# Fitting a minibinder to an arginine-rich sheet

How can a small protein grip a surface where exposed leucines and backbone groups lie among arginines and carboxylates? Covering nonpolar atoms is generally favorable, but taking water away from charged ones has a cost. This is the problem posed by a site on the mycothiol-dependent maleylpyruvate isomerase metal-binding domain-containing protein from Mycobacteriaceae. All structures and outcomes here are model predictions, untested by experiment.

Target: MDSQVLDDLIAEQQVLDDLVDGLDDAQWTTPTPAAGWSVCDQIAHLAMFDDVATTSLTGGGEARFAEIIAAVASGDAPFIDTPAGNTPGNEVLSAWRRARADQLAAFRRIESAARVPWGPNLMSAVSLCTARLMETWAHGLDCFTALGVAPVDTDRLRHVCHITYRAIPHALMESGISMPDTIDNLVVEVLSPSGALWRFGRVDAPNRIDGIAAEFARVGVRRMPLEHSALRARGPLAEVALSNLKAYL

Starting binder: SPYAEFEKLLNKKNLTEEQRREAYRKNDFPVEVPLSEEDQAEFKRLSAEAKADPAKEAEFQAFLEKHR

The binder has 68 residues, and every higher number below belongs to the target. Binder V31 and V33 pair with the backbone of target R199 and L197, while binder helices 3 and 4 cover the sheet's face. Each design is compared with the parent sequence, meaning the best one so far.

## The paired strand and adjoining loop

Q: Binder loop residue L35 rests against target L197 and forms a backbone hydrogen bond with G195. What does L35S do?

A: Predicted affinity decreases sharply, and the model cannot place the binder with confidence. Serine has the same backbone groups, so the likely cause is the loss of leucine's nonpolar bulk. L35 stays.

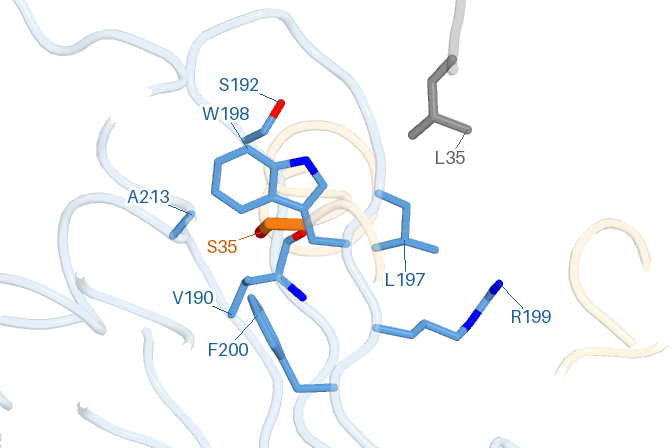
L35S is overlaid on the parent pose near target L197 and W198, with the old side chain gray, the new one orange and target residues blue. These views use one predicted model apiece and draw its polar contacts as dashes; a bond that most other predictions lack is treated as absent in the text.

Q: On the binder's strand, E32 forms a salt bridge with target R158, lies near the like-charged D155, and touches A196 and W198. How does E32N fare?

A: Predicted affinity is about the same, so E32 remains. The pose shifts, and asparagine keeps only the W198 contact. Losing an attraction and a repulsion together may roughly cancel out.

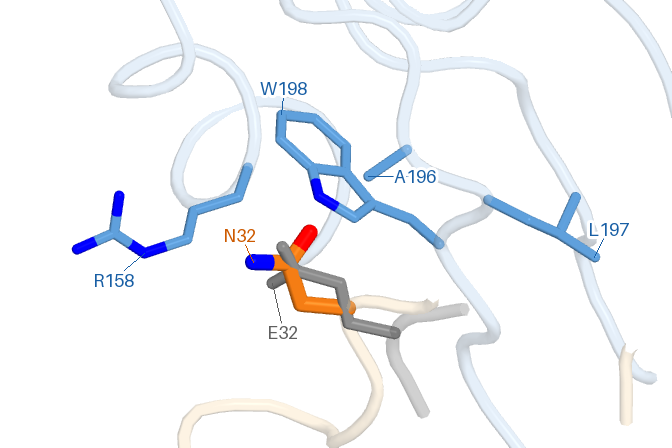
E32N is shown with target R158, A196 and W198.

## The helices over the sheet

Q: In binder helix 4, E57 makes salt bridges with target R232 and R234. What follows from reversing its charge with E57R?

A: Predicted affinity is far lower, and no reliable pose emerges. A positive side chain facing these arginines probably turns attraction into repulsion. The parent sequence keeps E57.

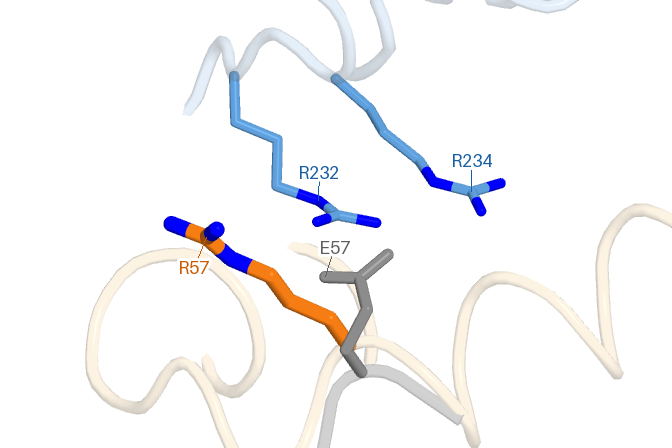
E57R is shown with target R232 and R234.

Q: One turn along, Q61 only grazes target R208, D210, R232 and R234. What is the effect of Q61R?

A: Predicted affinity increases, and Q61R joins the parent sequence. The new arginine sits near target R208, while binder R68 no longer does. Trading one like-charge pairing for another does not readily explain the gain.

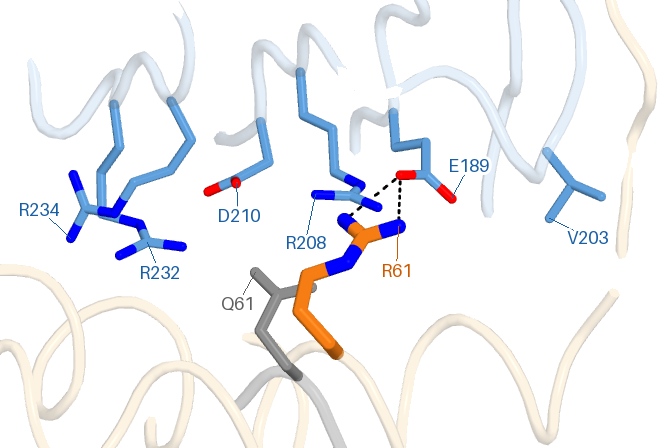
Q61R is shown near target E189, R208 and D210.

Q: F43, in binder helix 3, covers target L191, L197 and G211. What happens with the flexible side chain of F43M?

A: This design has lower predicted affinity and is dropped. Methionine still meets both leucines but loses G211, and in the shifted pose binder K51 loses a hydrogen bond to the L231 backbone. Although E57 and F60 gain contacts with R208, the broad ring seems to fit this patch better.

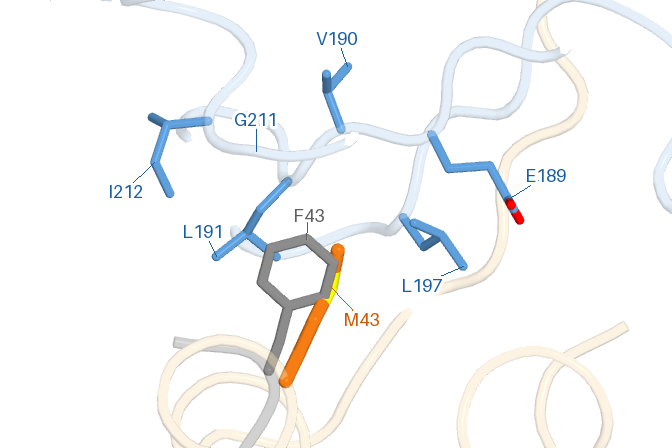
F43M is shown with target L191, L197 and G211.

Q: E57L puts an uncharged side chain where glutamate pairs with target R232 and R234. How does it compare with the parent sequence?

A: There is a large decrease in predicted affinity, with the binder's placement left uncertain. Since leucine and arginine both fare badly, avoiding repulsion appears insufficient: the salt bridges themselves probably matter. E57 is retained.

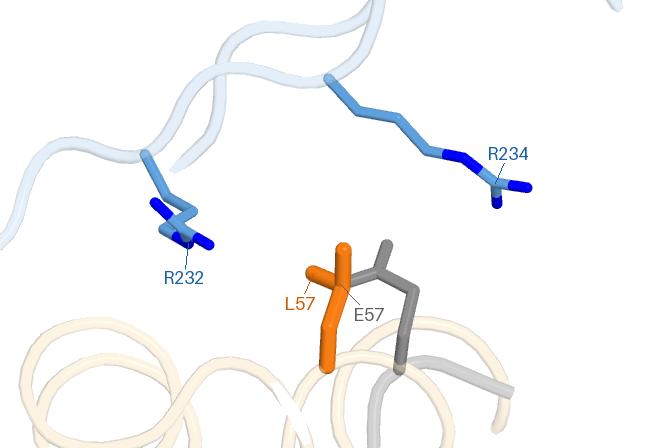
E57L is shown beside target R232 and R234.

Q: F60, in binder helix 4, lies against target D210 and R232. What comes of adding a hydroxyl through F60Y?

A: Predicted affinity is much lower, so F60 stays. Tyrosine hydrogen-bonds to D210 but loses the R232 contact, and binder L64 leaves L197. The new bond may not repay the cost of dehydrating polar groups and disturbing nearby packing.

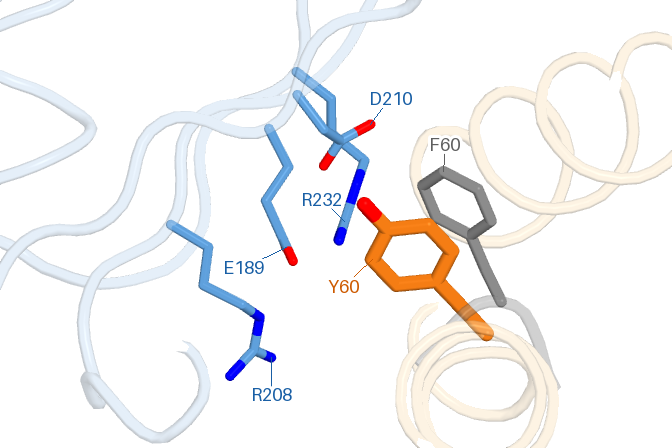
F60Y is shown with target R208, D210 and R232.

## The rim of the interface

Q: F29, in the loop before the binder's strand, brushes target H162 and R199. What does the polar substitution F29Q do?

A: Predicted affinity is higher, and F29Q is carried forward. Glutamine makes no lasting target contact, but binder V31 now rests on R199, E32 hydrogen-bonds to W198, and E57 pairs with R208. Meanwhile F60 loses R232, and R61 is no longer close to R208. The benefit may be indirect, with the neighboring strand settling better once the ring is gone.

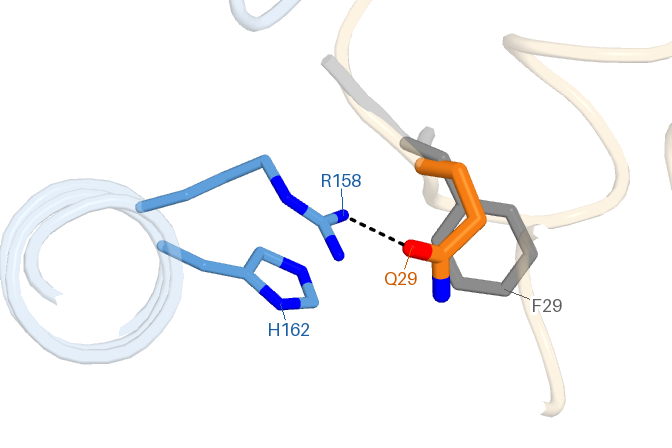
F29Q is shown near target R158 and H162.

Q: Near the binder's C-terminus, H67 makes only glancing contact with target L197. How does H67S fare?

A: Predicted affinity decreases greatly, and H67 is kept. Serine touches L197 just as lightly, so the contacts leave this result unexplained.

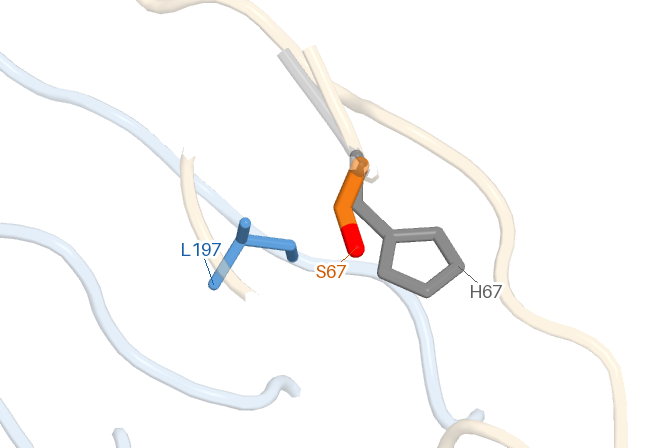
H67S is shown with target L197.

Q: Y3, in binder helix 1, has no persistent target contact in this parent sequence. What happens when Y3F removes its hydroxyl?

A: Predicted affinity is essentially unchanged, and Y3 stays. Phenylalanine also finds no steady partner, suggesting that the hydroxyl contributes little.

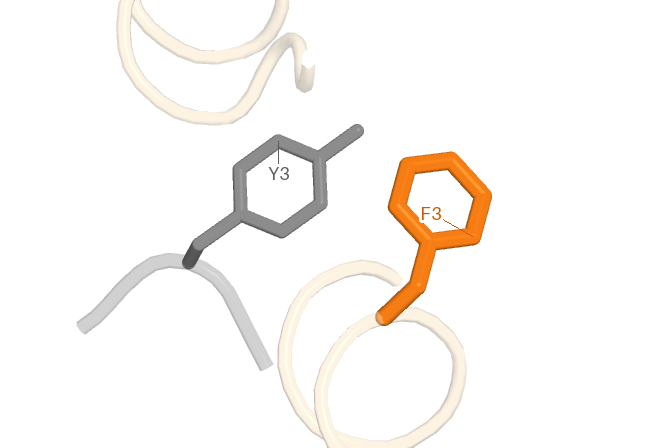
Y3F is shown with the parent overlaid on the new pose and no target residue close enough to draw.

## Around target D210

Q: With F29Q in the parent sequence, binder F60 rests only on target D210. What does F60Y do in this setting?

A: Once more, predicted affinity is far lower and the substitution is discarded. The pose shifts, with tyrosine hydrogen-bonding to D210 and touching R232, while E57 loses its bridge to R208. Both tyrosine designs separate binder L64 from L197, which suggests that accommodating the hydroxyl disrupts nonpolar packing.

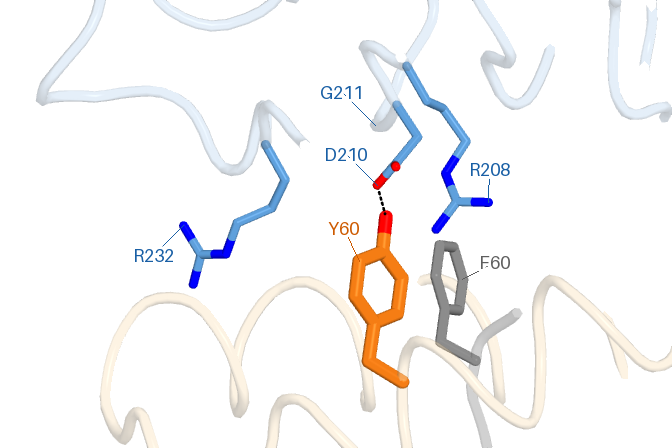
F60Y is shown with target D210, G211 and R232.

Q: S47, in binder helix 3, scarcely reaches target D210, A230 and R232. What is the result of S47R?

A: Predicted affinity increases, and R47 enters the parent sequence. In a shifted pose, arginine forms a salt bridge with D210, hydrogen-bonds to the backbones of D210 and A230, and lies against G211 and R232. Its reach and hydrogen-bond donors probably outweigh the repulsion from R232.

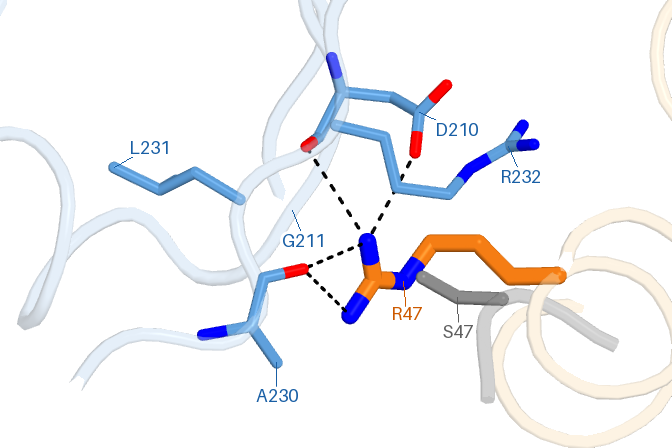
S47R is shown with target D210, G211, A230 and R232.

## Binder helices 1 and 3

Q: In the new parent sequence, binder Y3 leans on target R166. How does introducing a negative charge with Y3E play out?

A: Predicted affinity holds roughly level, so Y3 remains. Glutamate forms no stable pair with R166, and the pose shifts, costing L35 its backbone bond to G195. Together with Y3F, this suggests that position 3 is tolerant.

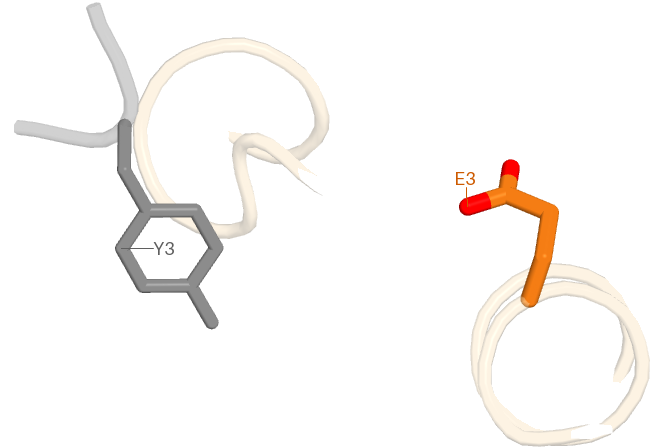
Y3E is shown with the parent overlaid on the new pose and no target residue within drawing range.

Q: A50, in binder helix 3, lightly touches target R232. What follows when A50G removes its methyl group?

A: Predicted affinity is much lower, and A50 is retained. Glycine's backbone gains a hydrogen bond to R234, but binder R47 loses its bond to the D210 backbone and K51 comes off R232. Glycine's flexibility may destabilize the helix that positions these residues.

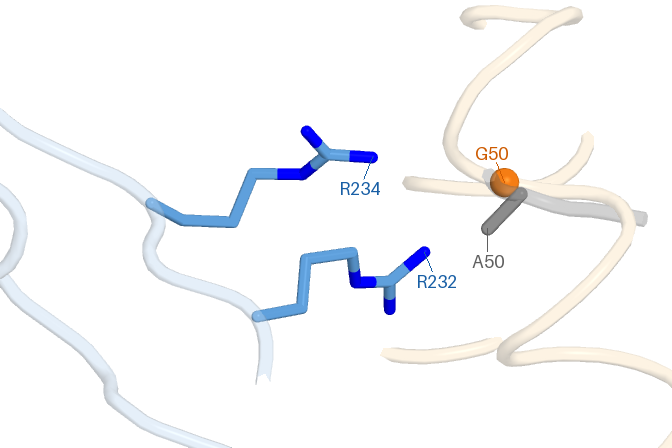
A50G is shown with target R232 and R234.

Q: Binder R47 pairs with target D210 and bonds to the backbones of D210 and A230. What does the aromatic substitution R47Y do?

A: Predicted affinity decreases steeply, so R47 stays. Tyrosine touches G211 and I212 and hydrogen-bonds to E215 and the backbones of A230 and L231. However, the D210 salt bridge is gone and the pose shifts, with E57 no longer lying against R234. The new contacts apparently cannot replace arginine's charge and fit.

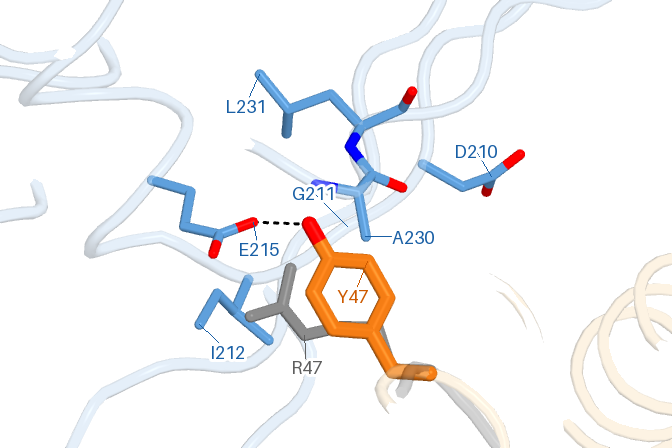
R47Y is shown near target D210, E215 and A230, with the parent overlaid on the new pose.

## The whole interface

The best design combines F29Q, S47R and Q61R. Its predicted affinity is far higher than the starting binder's, and its interface is modelled with confidence.

Final binder: SPYAEFEKLLNKKNLTEEQRREAYRKNDQPVEVPLSEEDQAEFKRLRAEAKADPAKEAEFRAFLEKHR

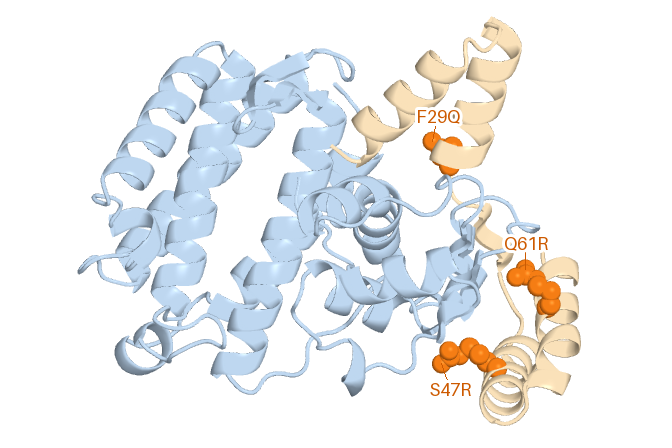
The final complex shows the target in pale blue and the binder in pale orange, with the side chains from F29Q, S47R and Q61R as orange spheres.

The predictions favor a binder that pairs its backbone with the target's strand through positions 31 and 33, and covers target L191 and L197 with nonpolar side chains, notably L35 and F43. They also favor matched charges, with glutamate at 57 facing target R232 and R234, and arginine at 47 reaching D210 and the nearby backbone. Position 60 does better with phenylalanine than tyrosine. Q29, R61 and H67 are preferred for less clear reasons, while positions 3 and 32 tolerate the substitutions tried.

The changes to avoid are serine at 35 or 67, methionine at 43, glycine at 50, loss of the negative charge at 57, and tyrosine at 47 or 60, even though tyrosine forms new hydrogen bonds at both.